Editing a minibinder against UPF0102 protein HY845_03600

The starting design is a 63-residue minibinder that lays a four-stranded sheet against its target, UPF0102 protein HY845_03600 from Candidatus Berkelbacteria. Every structure and outcome described here is computed, and none has been measured in an experiment.

Target sequence: MTKVRKSLGRVGETLAAKLLQKKGHQILALNLRSKLGEIDILSKEGRTIVVTEVKTKTSDFFGAAIEMITPVKQRKLVLLTHHLQAQYKTNNVRIDVVAVDNAGSEPRLTHHKGVIEYHG

Starting binder sequence: MSILEKAYEALKELAKNYPNAIVSLDKKTGSAYLFLENYVIVAYVVKDEDGNPKVQVRKFKIQ

Computed backbone of the complex, before any changes:
């Protein structure tokens, strides 16, 4: 692993945030740490609070977008959703994934919107 | 002008060839971005083996 790959990792999260801003999101926080876990990007799209996980793809194939988030992480995100609903006084919380694929012959940036939606 | 700012200016010049291109600079991460309709070009600063700054460029297809 070269320094270039690590630098791209940090750039990967910034790249994802810039993509969301272009799509109309208001970025609220980057790389937010809490007792309930880490959030790569916290944003607001309209009235919806959006938690975005940034995944850097290797040459390995990704499955469905939800499979990019481990079951352990999914459970932590559900718990975190309750805190976000209270903090922002909204029932509308959504979890997105941005996949940064710098492997293979054609690098790709894919935004998987709404891999988990929670209203409750 | 820093190597990052030179890269940013180069992206702005390239953007003139594309309608609705969006260019931005992020000094915090040492990166600059050119968003096209279906692509983003990212220029970012790294250090070579001698510790000298260099710019790396990546072009991502947006899906």
């Amino acid at each position: 692993m070269t320094k270039v790959r690590k630098s791209l990792g940090r750039v990967g999260e910034t790249l994802a945030a810039k993509l969301l801003q272009k799509k109309g999101h208001q970025i609220l926080a980057l790389n937010l740490r809490s007792k309930l876990g880490e959030i790569d990007i916290l944003s607001k799209e309209g009235r919806t609070i959006v938690v975005t996980e940034v995944k850097t793809k290797t040459s390995d194939f990704f499955g469905a977008a939800i499979e990019m988030i481990t079951p352990v992480k999914q459970r932590k995100l559900v718990l975190l959703t309750h805190h976000l609903q209270a903090q922002y006084k909204t029932n509308n919380v959504r979890i997105d994934v941005v996949a940064v694929d710098n492997a293979g012959s054609e690098p790709r940036l894919t935004h998987h919107k709404g891999v988990i939606e929670y209203h409750g | 002008m820093s190597i990052l700012e030179k890269a940013y200016e180069a992206l702005k010049e390239l953007a003139k060839n594309y309608p609705n291109a969006i260019v931005s600079l992020d000094k915090k991460t040492g990166s600059a971005y050119l968003f096209l309709e279906n692509y983003v070009i990212v220029a970012y600063v790294v250090k070579d083996e001698d510790g000298n700054p260099k710019v790396q460029v990546r072009k991502f297809k947006i899906q």

The binder's sheet covers a target helix. On strand 2, binder Tyr33 rests against target Thr14, Leu15 and Lys18, and binder Phe35 against target Lys18, Leu19 and Lys22. On strand 3, binder Val40 and Val42 meet target Leu15, while binder Tyr44 reaches target Val4, Leu8 and Val11. On strand 4, binder Phe60 sits between the target's Leu15 and its Val100, Asn102, Pro107 and Arg108. Binder Lys61 and Gln63 form backbone hydrogen bonds along the target's edge, at Pro107 and Leu109. All edits are made in the binder.

Candidate 1. The predicted binding outcome for T29V, compared with the starting design, is a wash. In a binder loop, Thr29 only grazes target Arg10 and Thr14, whereas valine packs against target Arg10 and Val11. Trading a hydroxyl for a methyl adds nonpolar contact without evident benefit, and the edit is not kept.

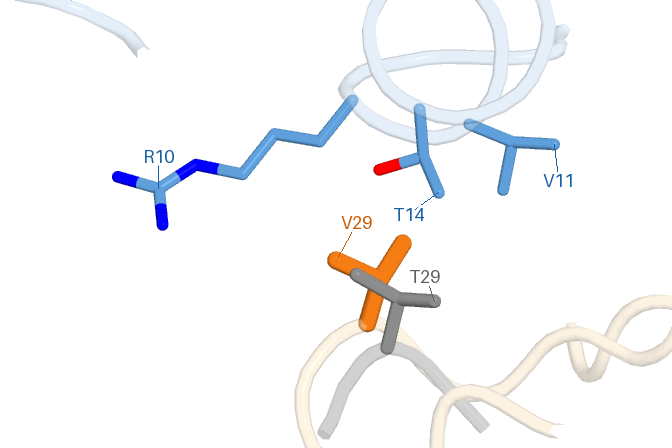
T29V beside target Arg10, Val11 and Thr14, with the old side chain gray, the new one orange and target residues blue. These views use one predicted model apiece and draw its polar contacts as dashes; some don't hold up in repeat predictions, and the text doesn't count them.

Candidate 2. The Y33R variant is predicted to bind far more weakly than the best design so far. The tyrosine ring lies across target Thr14, Leu15 and Lys18, but with arginine the binder has no reliable placement. A flexible cation is probably a poor cover for leucine, especially beside a lysine. Tyr33 stays.

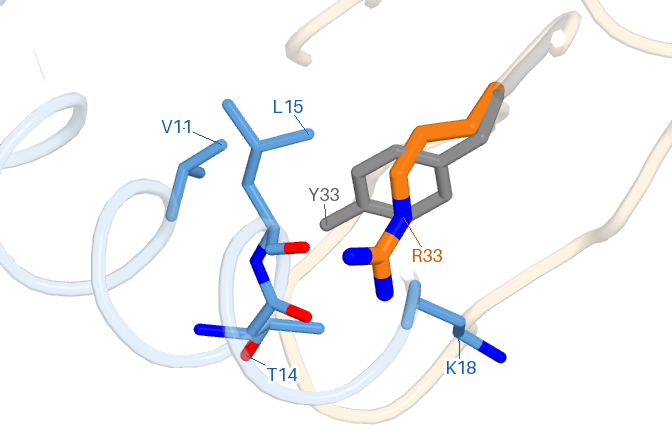
Y33R, laid onto the earlier pose, with target Val11, Thr14, Leu15 and Lys18.

Candidate 3. With L36P and V42A, the binder appears in the prediction to bind much less tightly, and no dependable complex forms. Binder Leu36 is a loop residue brushing target Lys22, and binder Val42 packs against target Leu15. Proline may distort the loop, or alanine may leave a gap over the leucine. Both are dropped.

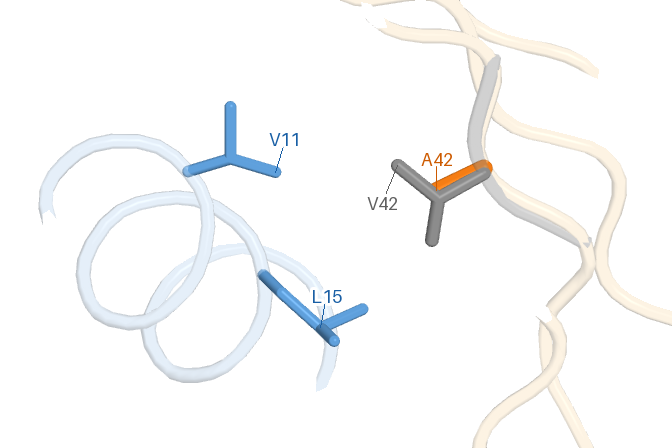
V42A, laid onto the earlier pose, with target Val11 and Leu15.

Candidate 4. With K28L and I62M in place, the binder is predicted to fall far short of the best design so far, and its position becomes uncertain. Binder Lys28 has no lasting target contact, and binder Ile62 only skims target Leu19 and Leu109. Such light contacts do not explain the loss. Neither edit is kept.

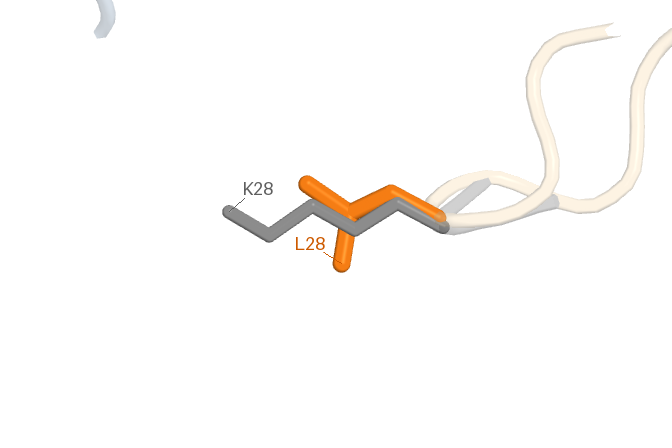
K28L, laid onto the earlier pose, with no target residue near enough to draw.

Candidate 5. For K59L with I62M, the computed binding outcome is a large loss, again without a trustworthy pose. Binder Lys59, on strand 4, just reaches target Pro107. Suspicion falls on the edit shared with candidate 4, since methionine is more flexible than branched isoleucine, but I62M is not tested alone. The pair is discarded.

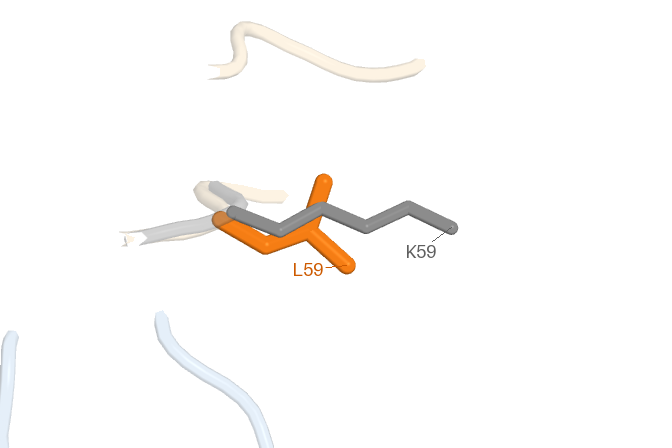
K59L, laid onto the earlier pose, with no target residue near enough to draw.

Candidate 6. The variant carrying T29A and Y44F has weaker predicted binding than the best design so far. Binder Ala29 touches target Thr14 and makes a backbone hydrogen bond to target Arg10. Binder Phe44 keeps the tyrosine's contacts with target Val4, Leu8 and Val11 and adds Ser7. Each edit removes a hydroxyl, but the contacts do not explain the decline. Both are dropped.

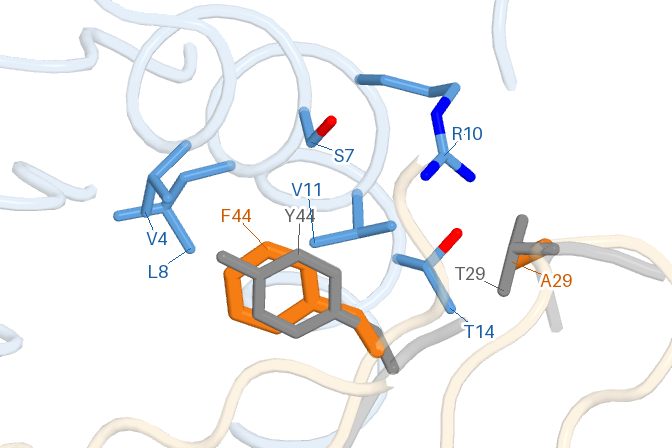
Y44F and T29A with target Val4, Ser7, Leu8, Arg10, Val11 and Thr14.

Candidate 7. With Y33T and Y44T, the modelled binder appears to hold the target much less tightly, and it finds no convincing position. The two tyrosines together cover the target from Val4 to Lys18. Threonine suits a strand but is probably too short to replace that surface. Which edit costs more is unknown, and neither is kept.

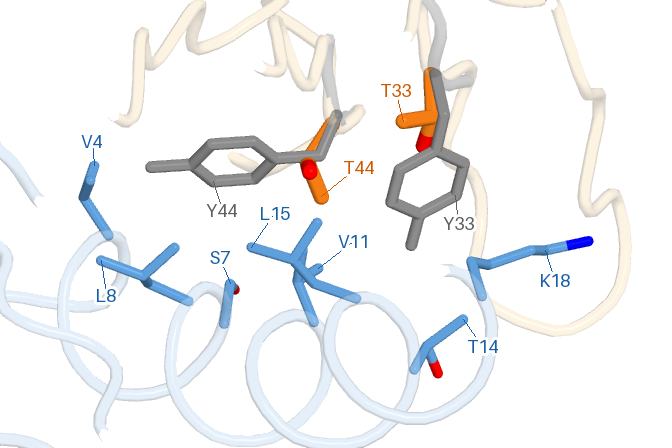
Y33T and Y44T, laid onto the earlier pose, with target Val4, Ser7, Leu8, Val11, Thr14, Leu15 and Lys18.

Candidate 8. With Y44R in place, the binder is predicted to underperform the best design so far by a wide margin. The ring's packing against target Val4, Leu8 and Val11 gives way to an unsettled pose. A positive charge likely suits neither this nonpolar patch nor the basic target residues around it. Tyr44 stays.

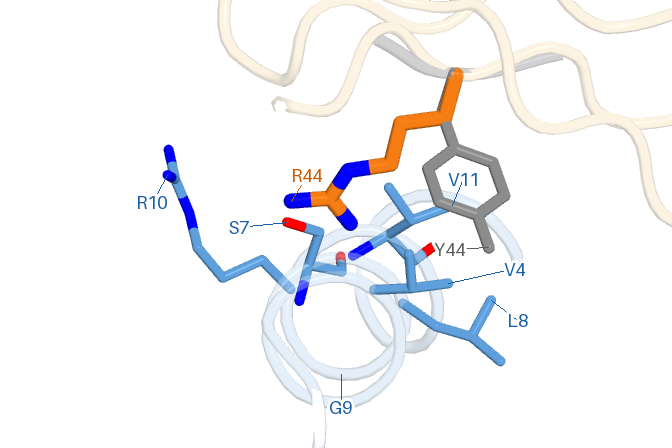
Y44R, laid onto the earlier pose, with target Val4, Ser7, Leu8, Gly9, Arg10 and Val11.

Candidate 9. The predicted binding outcome for Y33W is a large loss, with no reliable complex. Aromatic character alone is evidently not enough against target Thr14, Leu15 and Lys18. The larger double ring may not fit the space that tyrosine fills, and the edit is dropped.

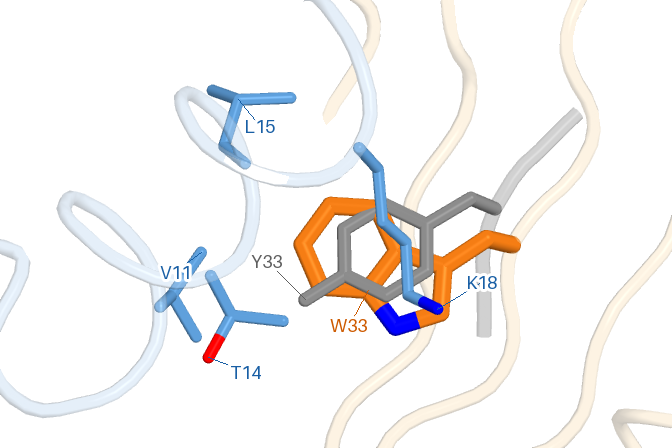
Y33W with target Val11, Thr14, Leu15 and Lys18.

Candidate 10. The K47R variant has predicted binding on par with the best design so far. Neither lysine nor arginine at this strand 3 position keeps contact with the target, and the charge is unchanged, so little effect is unsurprising. The starting design remains the reference.

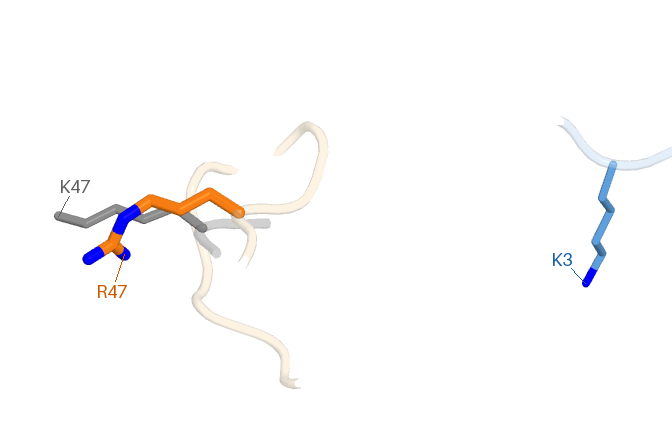
K47R with target Lys3.

Candidate 11. With F35M and F60Q, the binder is expected to bind far less tightly, and its placement is unresolved. Both rings pack against the target, binder Phe35 along the helix and binder Phe60 among Leu15, Val100 and Pro107. Polar glutamine seems ill suited to the latter pocket, though the edits cannot be separated. Both are discarded.

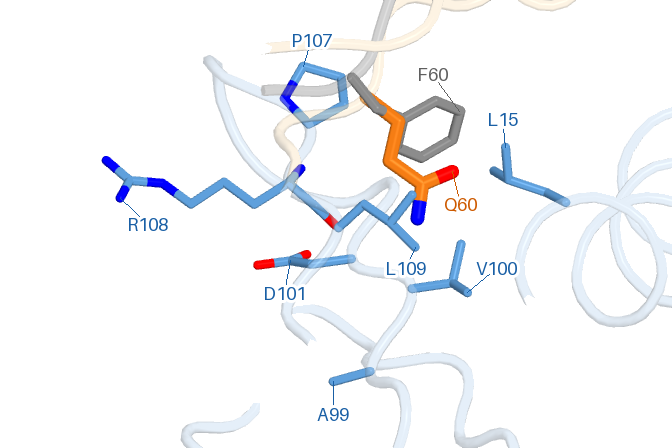
F60Q, laid onto the earlier pose, with target Leu15, Ala99, Val100, Asp101, Pro107, Arg108 and Leu109.

Candidate 12. With F35E in place, the binder is predicted to outperform the best design so far. Glutamate gives up the ring's packing on target Leu19 and Lys22, but stays against target Lys18 and forms a salt bridge with it. Binder Ser24 also gains a hydrogen bond to that lysine, and the backbone of binder Leu36 gains one to target Lys22. This lysine-rich stretch seems to reward polar partners more than a ring. F35E is carried forward.

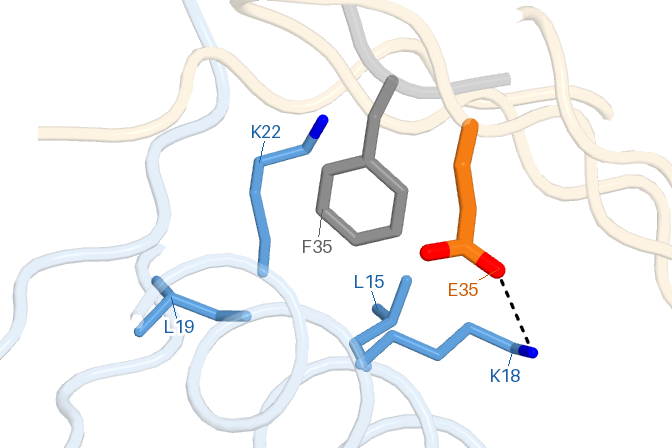
F35E with target Leu15, Lys18, Leu19 and Lys22.

Candidate 13. For Y33F, the computed binding outcome against the new best design is a loss. Phenylalanine packs against the same target residues as tyrosine: Val11, Thr14, Leu15 and Lys18. Farther away, binder Gln63 loses hydrogen bonds to target Thr110 and His111. The hydroxyl seems to matter, although it has no identified bonding partner. Tyr33 stays.

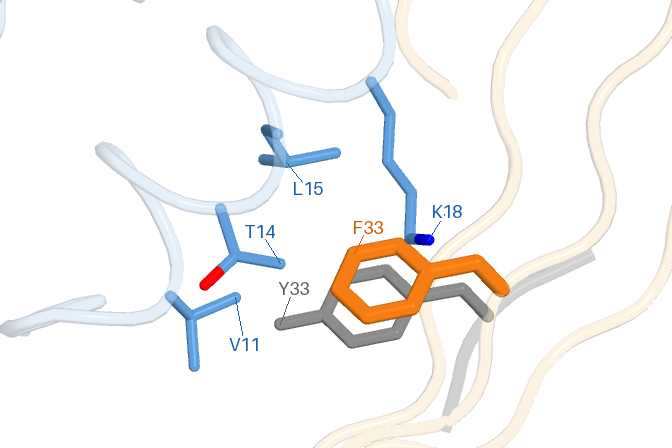
Y33F with target Val11, Thr14, Leu15 and Lys18.

Candidate 14. The variant with T29V and V45L is predicted to bind about as well as the best design so far. Binder Val29 again firms up a faint contact with target Arg10 and Val11, while binder position 45 has no steady contact as either valine or leucine. Neither edit is adopted.

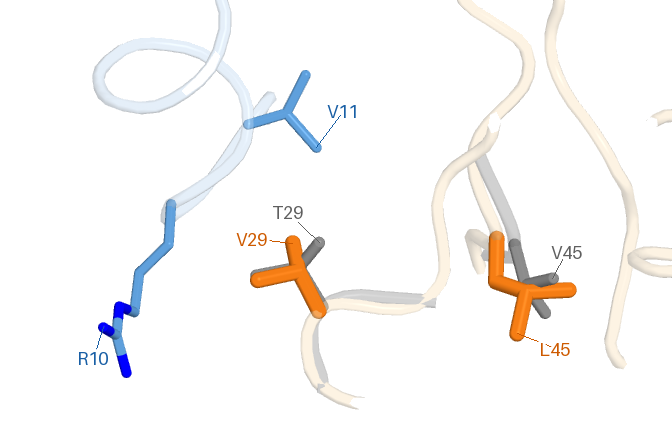
T29V and V45L with target Arg10 and Val11.

Candidate 15. With L36V and F60W, the modelled binder appears to bind much less tightly. Binder Val36 lacks leucine's backbone hydrogen bond to target Lys22. Binder Trp60 keeps most of the phenylalanine's contacts but loses target Leu8, and binder Tyr44 and Ile62 lose packing on target Val11 and Lys22, respectively. The bulkier ring may shift the sheet, or valine may reshape the loop. Both are dropped.

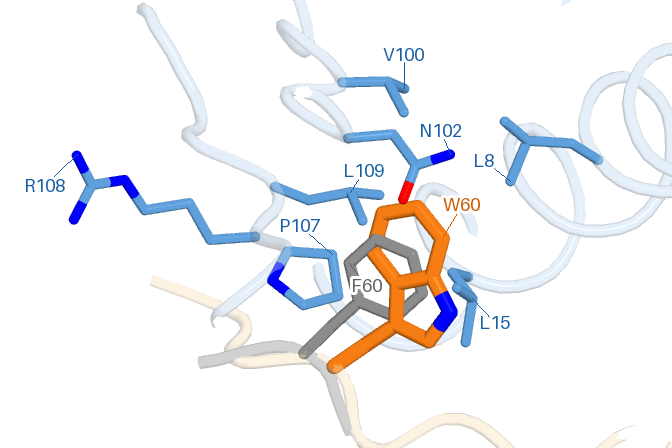
F60W with target Leu8, Leu15, Val100, Asn102, Pro107, Arg108 and Leu109.

Candidate 16. With K54Q and Q63K in place, the binder is predicted to underperform the best design so far. Binder position 54 loses a marginal contact with target Lys6. Binder Lys63 still packs against target Arg108 and Thr110 and pairs with the backbone of Leu109, but lacks glutamine's hydrogen bonds to target Thr110 and His111. Those losses, and a new positive charge near the arginine, could account for the result. Neither edit is kept.

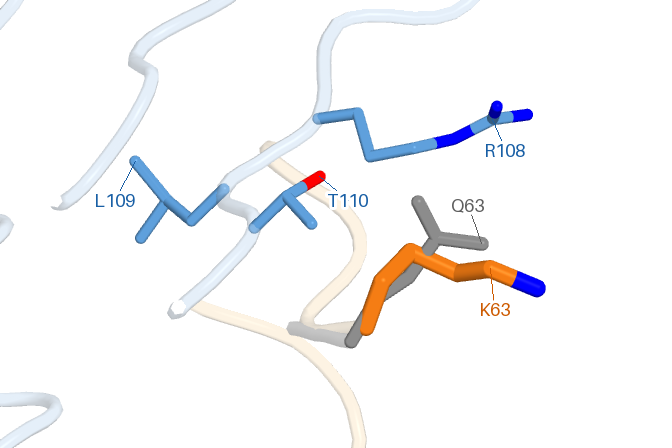
Q63K with target Arg108, Leu109 and Thr110.

Candidate 17. The predicted binding outcome for Y33R, now alongside Glu35, is a large loss. As in candidate 2, replacing the ring that covers target Thr14, Leu15 and Lys18 leaves no dependable pose. The nearby acid does not rescue arginine, and the edit is dropped.

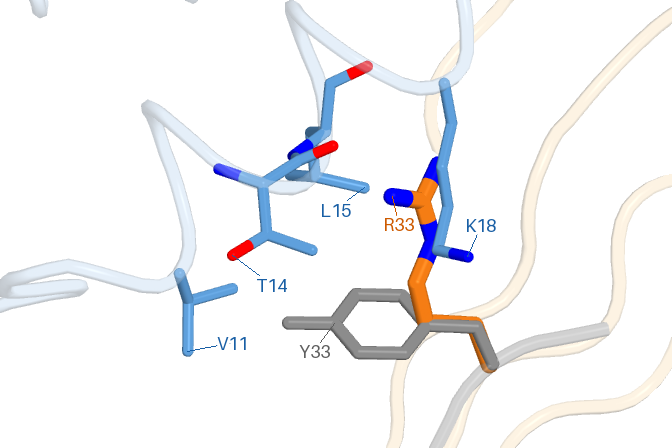
Y33R, laid onto the earlier pose, with target Val11, Thr14, Leu15 and Lys18.

Candidate 18. The variant carrying I22E and K59P has stronger predicted binding than the best design so far. Binder position 22 has no steady target contact before or after, and binder Pro59 grazes target Pro107 as lysine did. The gains lie elsewhere: binder Arg58 hydrogen-bonds to the backbone of target Asn102 and Gly104, and binder Val40 packs against target Leu109, though binder Gln63 loses its bond to target His111. Proline may position the neighboring arginine, and both edits make the binder less positive toward a basic surface. Neither can be credited alone, and both are carried forward.

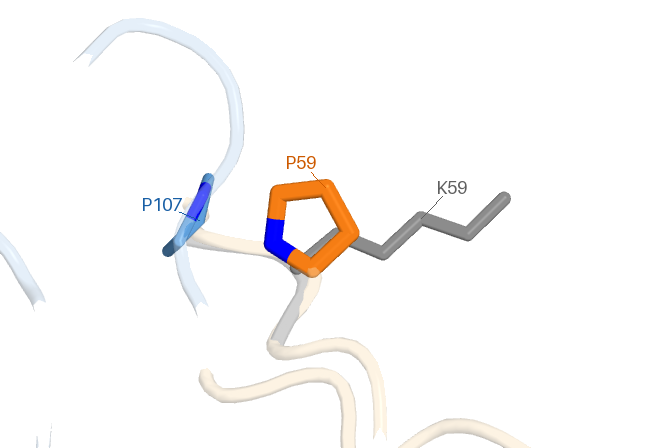
K59P with target Pro107.

Candidate 19. With E35W and Q56H, the binder is expected to bind far less tightly. Binder Trp35 packs broadly against target Leu15, Lys18, Leu19, Lys22 and Leu109, but the salt bridge to Lys18 disappears, as do the hydrogen bonds from binder Ser24 and Leu36. Binder Glu22 gains a salt bridge to target Lys22, and position 56 merely trades a faint contact with target Lys6 for one with Val4. The lost polar network is the likelier cause, in line with candidate 12. Both edits are dropped.

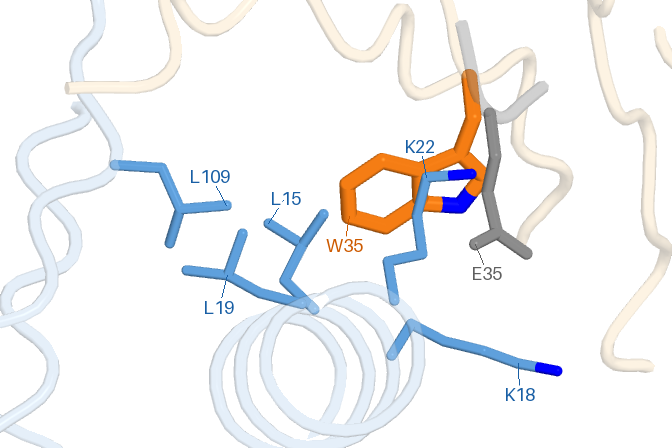
E35W with target Leu15, Lys18, Leu19, Lys22 and Leu109.

The best design overall is candidate 18, which carries I22E, F35E and K59P. It is predicted to bind far better than the start, with a confidently modelled interface.

Final binder sequence: MSILEKAYEALKELAKNYPNAEVSLDKKTGSAYLELENYVIVAYVVKDEDGNPKVQVRPFKIQ

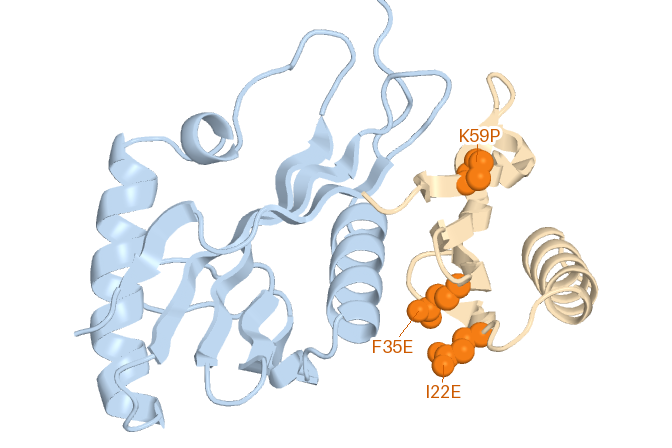
The final complex, with the target pale blue, the binder pale orange and the side chains that differ from the start as orange spheres.

The predictions favor a nonpolar center with polar partners around it. Target Leu15 is covered by binder Tyr33, Val40, Val42 and Phe60, and target Leu8 by binder Tyr44. Position 33 prefers tyrosine to phenylalanine, tryptophan or arginine. The original residues also look safest at 42, 44, 60 and 62, although most of that evidence comes from paired edits.

At the rim, the predictions favor an acid at binder position 35 facing target Lys18, supported by binder Ser24 and by the backbone bond from binder Leu36 to target Lys22. They also favor keeping binder Lys61 and Gln63 paired with the target's backbone, and the combination of Glu22 and Pro59, with which binder Arg58 reaches the target loop at Asn102 and Gly104. They disfavor arginine in place of either interface tyrosine and a large ring in place of the acid, while extra nonpolar contact at position 29 brings no predicted gain.